User: The target is a DUF1794 domain-containing protein from a Terriglobia bacterium, possibly a single domain of it: MRLFLCLGLLLSSTVVCAQDWGPLQFLVGRWTGEGTGVPGEASGGFSFAPHLQGKILVRKNFADYPPAAGKPGFRHDDLMVVYRDESQRLRAMYFDNEGHVISYTVKPIESGGVVLESEGPQNVTRYRMTYRASSADRVRIGFEIAPPGKDFAGYIEATARRERTVVPR

The starting design is a 66-residue minibinder: MSEAEKKQDRLFDRLSALAKRKDSVRKNNPPDDKDAQKELASIEKQMNDVRYQMRMNEKIILAERQ

Here is the predicted structure of the unmutated complex.
């Protein structure tokens, strides 16, 4: 019976506890941003890890902006919770240390990768975030904003490299 | 619209123009072109300044709404 095969996988999978996260699955792990070394530009990193026995996927992200040209530095931190709704569609809720709360849809990119696009009324700013794998260990990241009545403009572009890791959690 | 909100629109329009210029330079030049690399570095520095100004101005906008 097919059930025995599923049970066998559960017994042999001591290091794998995540659900299939669809187009986000390739992002599971820890990543270091490659944008370090330009004066006034952020250094940073992020991780995607399953939590609550694989019921959610949590992104933790940071960017450190060093002081430059008389401007004080600052630290950006955000947390994003990926989950499946009652229709089993991937969704995400984003929170940051500047008070933004953003609800995202999650869709595959036809040519490969994932796009997260914000939902909300037409009178609020829209956000779009993309991840595109360049290799197993490198990703291109785009973050675009569109105030009401405006087209999306690229706000941040970055690349990140996967950290050397043991088994992700 | 408040003066801070008008400023945010101007800052966004500048960011959008810089992003389009950045895309144009990358599309129209080999990646190892030294003049293009200098242009891209200048654009990125300007975009960093605009992002900083937008972040500071957002704090003003949020304070106005309290």
């Amino acid at each position: 019976m097919r059930l025995f095969l599923c049970l066998g996988l559960l017994l042999s999978s001591t290091v794998v506890c995540a659900q299939d996260w669809g187009p986000l699955q390739f992002l599971v792990g820890r990543w270091t941003g490659e944008g370090t070394g330009v004066p006034g530009e952020a250094s940073g990193g992020f991780s995607f890890a399953p939590h609550l026995q694989g019921k959610i996927l949590v992104r933790k992200n940071f960017a450190d902006y060093p002081p430059a040209a008389g401007k004080p530095g600052f630290r950006h931190d955000d947390l994003m919770v990926v989950y499946r709704d009652e229709s089993q569609r991937l969704r995400a809720m984003y929170f940051d240390n500047e008070g933004h709360v953003i609800s995202y849809t999650v869709k595959p990119i036809e040519s490969g990768g994932v796009v997260l696009e914000s939902e909300g009324p037409q009178n609020v700013t829209r956000y779009r975030m993309t991840y595109r794998a360049s290799s197993a260990d490198r990703v291109r990241i785009g973050f675009e904003i569109a105030p009401p009545g405006k087209d999306f403009a690229g706000y941040i572009e970055a690349t990140a490299r996967r950290e050397r890791t043991v088994v992700p959690r | 619209m408040s003066e801070a909100e008008k400023k945010q629109d101007r800052l966004f329009d500048r960011l959008s123009a810089l992003a389009k210029r950045k895309d144009s330079v990358r599309k129209n030049n080999p990646p190892d072109d030294k003049d293009a690399q200098k242009e891209l570095a200048s654009i990125e520095k300007q975009m960093n300044d605009v992002r900083y100004q937008m972040r500071m101005n957002e704090k003003i906008i949020l304070a106005e709404r309290q």

Where does it sit?

Reply: Its two helices lie against target strands carrying Tyr65, Phe74, His100, Ile145 and Ala153 through Glu157, and against loops that include Val38 through Glu41, Lys71, Pro72, Glu98, Pro147 and Lys150. All structures and binding outcomes here are predictions, with no measurements behind them.

User: Each mutant is built on the running best and compared with it, beginning with the starting design. What do the binder swaps Lys22Asn and Tyr52Thr do?

Reply: Computed binding goes down sharply. Lys22 on helix 1 forms a salt bridge with the target's Glu157, and Tyr52 on helix 2 rests against the target's Lys71. The swaps remove a charge and an aromatic ring, but the mutant cannot be placed reliably, so its contacts are unknown.

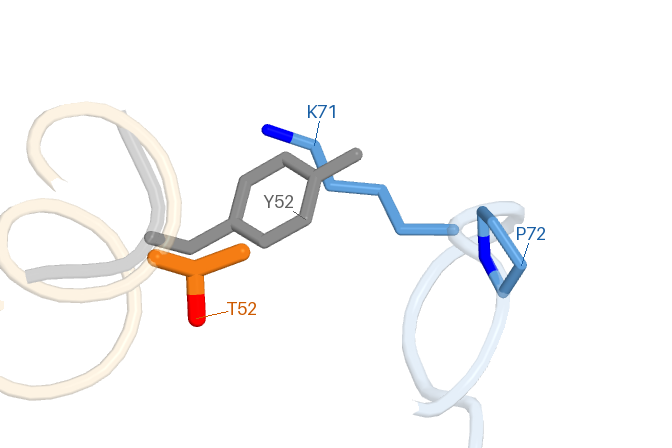
Tyr52Thr beside the target's Lys71 and Pro72, with the old side chain gray, the new one orange and target residues blue. Here and below, any dashes link polar atoms that lie close in one sampled model; a bond that most other predictions lack is treated as absent in the text.

User: What about Leu15Met and Ala19Phe, both on helix 1?

Reply: The predicted effect is neutral. Met15 keeps leucine's contact with the target's Tyr155. Ala19 only grazes target Gly154, whereas Phe19 spreads along the strand from there to Glu157, and binder Met54 also reaches Tyr155. The extra contact brings no net gain, so the starting design stays.

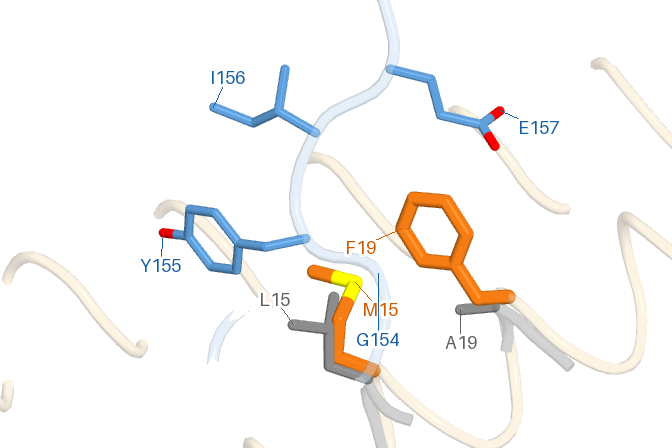
Ala19Phe and Leu15Met with target residues Gly154 through Glu157.

User: And Ser16Thr with Asp23Ala?

Reply: The pair is predicted to diminish binding greatly. On helix 1, Thr16 presses against the target's Ala153, which serine only brushes, and Ala23 removes a negative charge near the target's Glu157. Both look helpful on paper, so the contacts do not explain the loss.

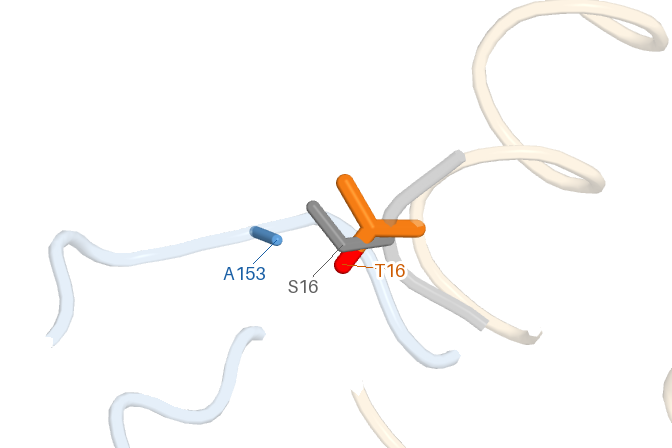
Ser16Thr next to the target's Ala153.

User: How does Lys22His with Tyr52Asp fare?

Reply: The modelled interface deteriorates badly, and no dependable pose emerges. Histidine is mostly uncharged, making it a weak substitute opposite the target's Glu157. Aspartate might in principle attract the target's Lys71, but it lacks tyrosine's broad surface. Either swap could be responsible.

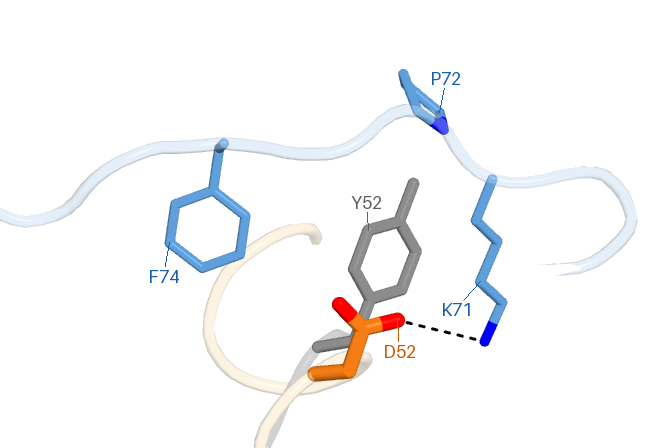
Tyr52Asp with the target's Lys71, Pro72 and Phe74.

User: What happens with Ser16Glu and Tyr52Phe?

Reply: The predicted effect is strongly negative, again with the binder's placement uncertain. Glu16 brings bulk and charge to a position beside the target's Ala153, while Phe52 keeps the ring but drops the hydroxyl. With both changed together, this does not show that the hydroxyl matters.

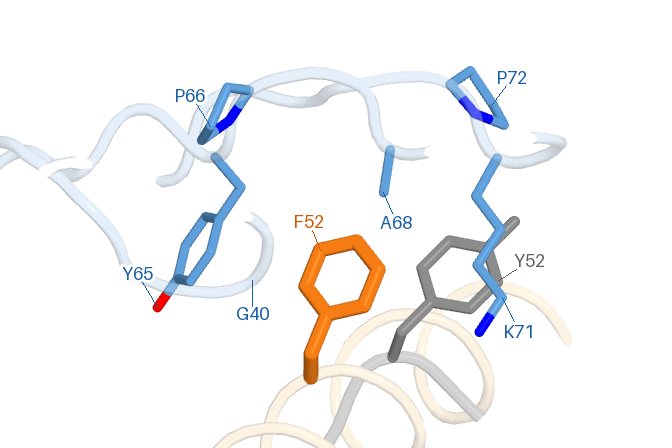
Tyr52Phe among target residues including Tyr65, Lys71 and Pro72.

User: And Ser16Leu combined with Lys22His?

Reply: Computed binding falls a long way. Leu16 lies against the target's Ala153, but the binder shifts: His22 has no lasting contact, Arg26 loses its salt bridge to target Glu157, and Leu15 moves from target Tyr155 to Ala153. Threonine, glutamate and leucine at 16 all accompany losses, suggesting little room there, though none is tested alone.

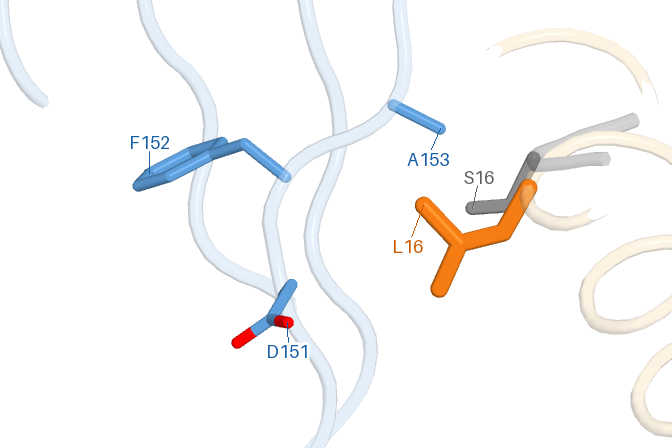
Ser16Leu near the target's Asp151, Phe152 and Ala153.

User: What do Ala41Arg and Asn48Gln do on helix 2?

Reply: They are predicted to boost binding. Asn48 only skims the target's Gly40 and Glu41, while Gln48, one carbon longer, settles against Gly40 and hydrogen-bonds to its backbone. Position 41 makes no lasting contact before or after. Glutamine's reach is a plausible cause, though not an isolated one. This mutant becomes the running best.

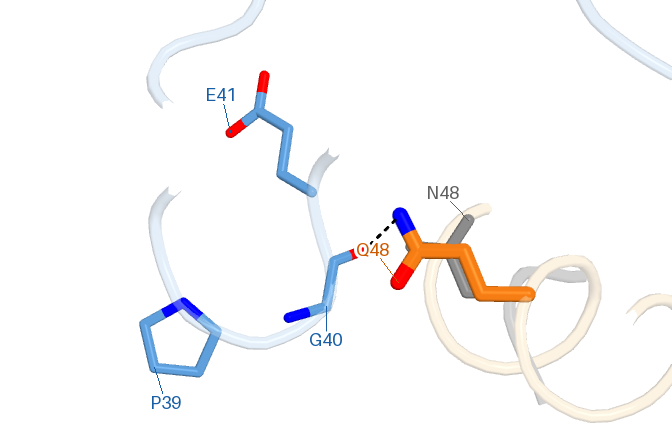
Asn48Gln beside the target's Pro39, Gly40 and Glu41.

User: How about Lys45Met with Asn57Thr on that same helix?

Reply: The modelled interface improves. Neither original residue holds on to the target, nor does Thr57, and Met45 just brushes the target's Val38. More changes elsewhere: binder Glu44 meets Val38, Gln48 moves its hydrogen bond to the backbone of target Pro39, and Asp9 pairs with target Lys150, while Arg55 loses its salt bridge to target Glu98. The gain may come from a subtle reseating of the binder. Both swaps join the running best.

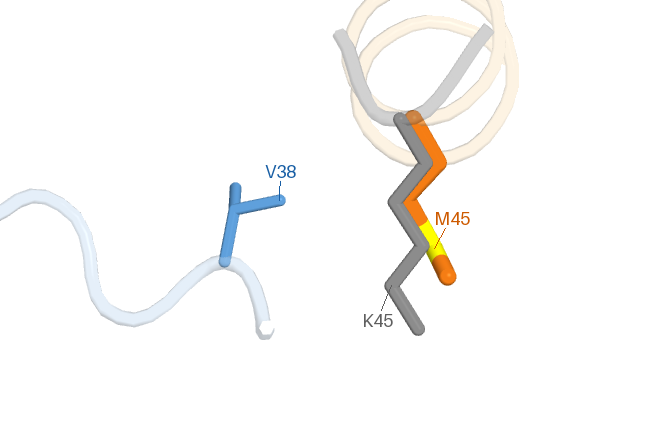
Lys45Met near the target's Val38.

User: What comes of Leu15Ala and Arg51Gln?

Reply: Computed binding drops steeply. Both binder positions lean on the target's Tyr155. Gln51 preserves arginine's contact and backbone hydrogen bond there, but Ala15 hardly reaches it, and binder Glu44 leaves target Val38. Since methionine at 15 is tolerated, lost hydrophobic bulk is a reasonable suspect, although arginine's charge is gone too.

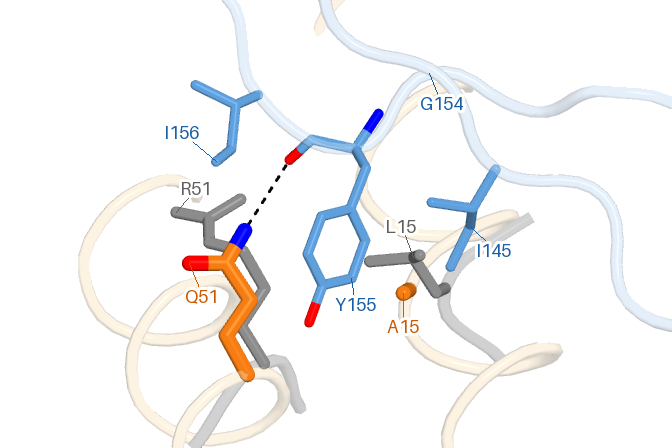
Arg51Gln and Leu15Ala with the target's Ile145, Gly154, Tyr155 and Ile156.

User: And Arg26Ser with Arg41Gln?

Reply: The predicted effect is heavily negative. Binder Arg41 lies against the target's Pro39 in the running best, and Gln41 keeps that contact and adds Val38. Ser26, however, is short and uncharged: its position's salt bridge to target Glu157 disappears, along with that of binder Lys22. Losing this charge pairing is the likelier cause.

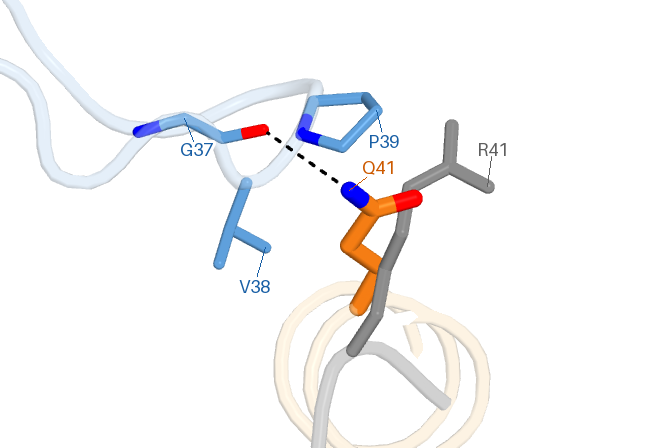
Arg41Gln alongside the target's Gly37, Val38 and Pro39.

User: What about Asp9Ser and Phe12Ile, early in helix 1?

Reply: These swaps are predicted to diminish binding severely, leaving no trustworthy pose. In the running best, Asp9 pairs with the target's Lys150, and Phe12 nestles among its Ile145, Pro147, Lys150 and Ala153. Smaller, branched isoleucine may fill that largely nonpolar patch poorly, and serine cannot form the salt bridge.

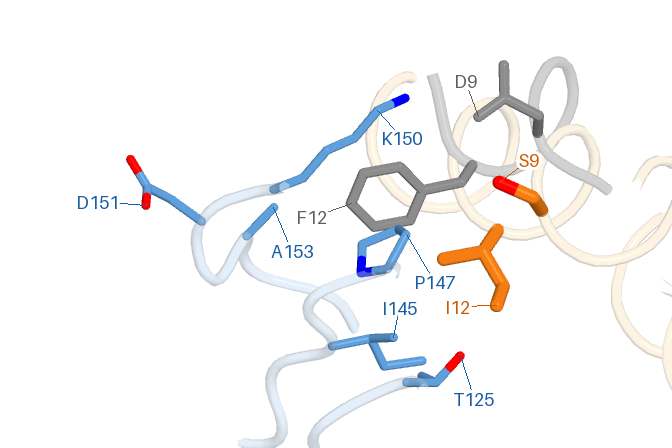
Phe12Ile and Asp9Ser with target residues including Ile145, Pro147, Lys150 and Ala153.

User: How do Met1Lys and Ser42Asp compare?

Reply: Computed binding is essentially unchanged, so neither is kept. Position 1 at the binder's tip and position 42 on helix 2 stay clear of the target before and after. Binder Asp9 loses its salt bridge to target Lys150, which suggests that link is dispensable.

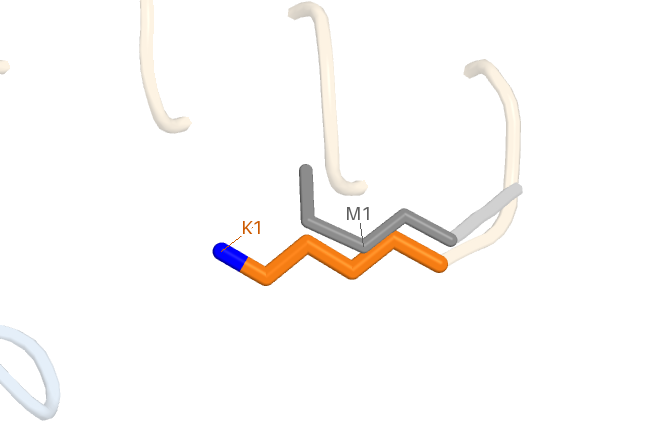
Met1Lys, with no target residue close enough to be drawn.

User: And Gln48Lys with Asp49Gln?

Reply: The modelled interface deteriorates considerably. Lys48 forms a salt bridge with the target's Glu41 but gives up glutamine's hold on Pro39 and Gly40. Gln49 reduces a salt bridge with the target's Lys71 to a hydrogen bond. Binder Arg55 regains its pairing with target Glu98, yet the new charge pairs apparently fail to compensate.

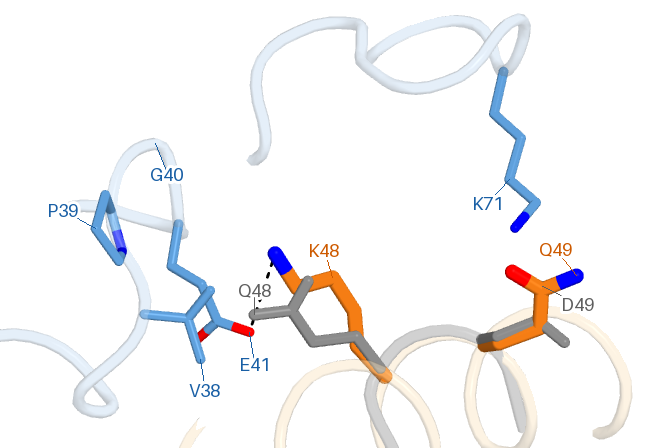
Gln48Lys and Asp49Gln with the target's Val38 through Glu41 and Lys71.

User: What if Gln48Lys is paired with Arg26Lys?

Reply: The predicted effect is again very negative. Lys26 retains the salt bridge to the target's Glu157. Lys48 touches target Glu41 and hydrogen-bonds to the backbone of Gly40 instead of Pro39. Both mutants with Lys48 lose, hinting that this loop suits a neutral amide better, though lysine may also be an imperfect stand-in for Arg26.

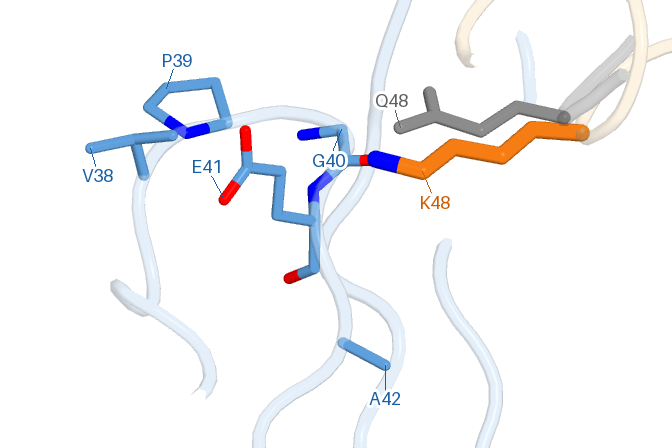
Gln48Lys beside target residues Val38 through Ala42.

User: What do the charge reversals Glu44Lys and Arg55Glu do on helix 2?

Reply: Computed binding goes down by a wide margin. Lys44 trades contact with the target's Val38 for a salt bridge to Glu41, and binder Gln48 loses its grip on that loop. Glu55 scarcely reaches the target's Phe74, which arginine's long side chain covers, and its negative charge may be unwelcome near target Glu98.

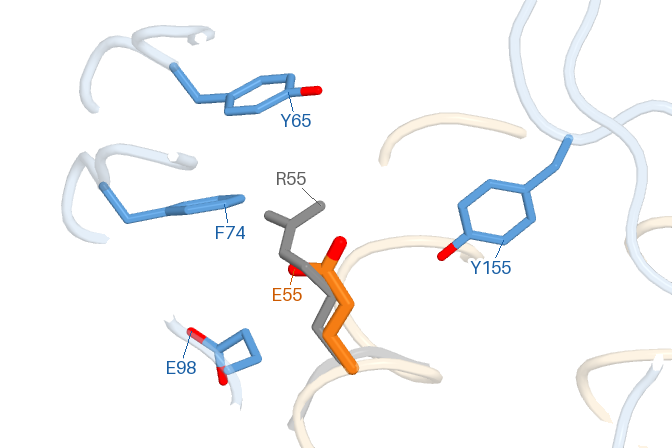
Arg55Glu with the target's Tyr65, Phe74, Glu98 and Tyr155.

User: And Glu58Arg with Leu62Phe, toward the end of helix 2?

Reply: They are predicted to diminish binding substantially. Arg58 replaces a like-charge encounter with the target's Glu98 with a salt bridge and still hydrogen-bonds to target His100, while position 62 stays off the target. The local contacts don't account for the loss. Farther away, binder Glu44 parts from target Val38 and Gln48 loses its bond to Pro39, which may matter more.

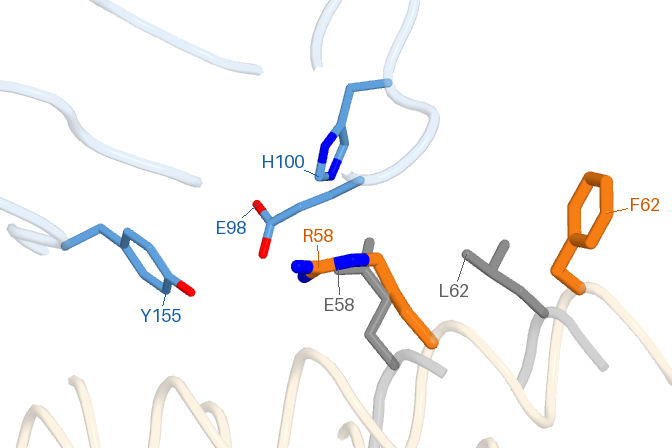
Glu58Arg and Leu62Phe with the target's Glu98, His100 and Tyr155.

User: What about Ala19Gln and Tyr52Met?

Reply: The modelled interface deteriorates markedly. Gln19 stays against the target's Gly154 and adds a hydrogen bond to Glu157, but Met52 only grazes the target's Lys71 and Pro72, where tyrosine lies snugly. Binder Gln48 also loses its bond to target Pro39. Every replacement of Tyr52 accompanies a loss, suggesting that tyrosine fits especially well, although each comes with another swap.

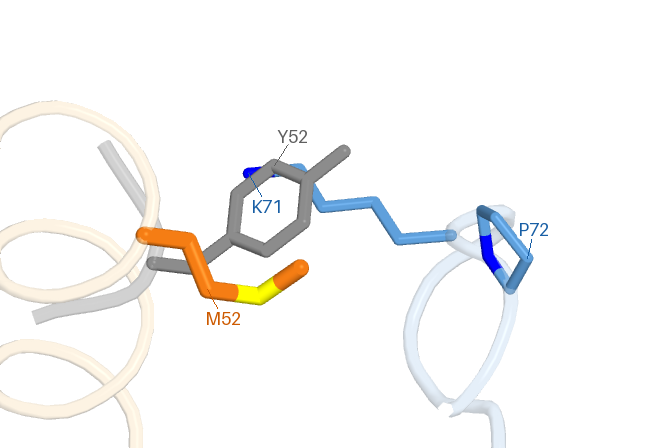
Tyr52Met beside the target's Lys71 and Pro72.

User: Which design is best overall?

Reply: The one carrying Ala41Arg, Lys45Met, Asn48Gln and Asn57Thr, all on helix 2. Its modelled interface is confidently placed, and its predicted binding is far better than the starting design's: MSEAEKKQDRLFDRLSALAKRKDSVRKNNPPDDKDAQKELRSIEMQMQDVRYQMRMTEKIILAERQ

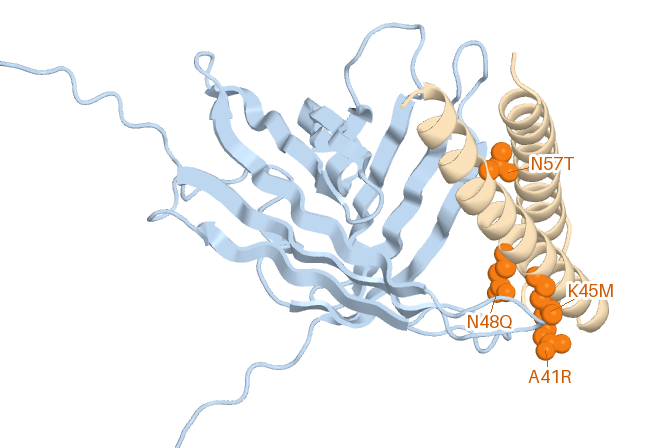
The final complex, with the target pale blue, the binder pale orange and side chains that differ from the start as orange spheres.

User: So what does this target want from a binder?

Reply: Swaps come in pairs, so lessons about single positions are inferences. On helix 1, the predictions favor an aromatic Phe12 in the patch around target Ile145 and Pro147, a sizeable hydrophobic residue at 15 against target Tyr155, and a small Ser16 beside target Ala153. They also favor charge matching, with Lys22 and Arg26 facing target Glu157 and Asp13 facing target Lys150.

On helix 2, they favor a neutral Gln48 that reaches the backbone of the target's Pro39–Gly40 loop, flanked by Arg41, Glu44 and Met45. Asp49 and Tyr52 hold the target's Lys71, Arg51 meets its Tyr155, Arg55 covers its Phe74, and Glu58 hydrogen-bonds to its His100.

The predictions argue against shrinking the hydrophobic anchors, enlarging position 16, replacing Tyr52 or removing the positive charges opposite Glu157. They also discourage chasing new salt bridges with lysine at 44 or 48 or arginine at 58: in these models, each such pairing comes with a weaker hold on the target's Val38–Gly40 loop and lower predicted binding.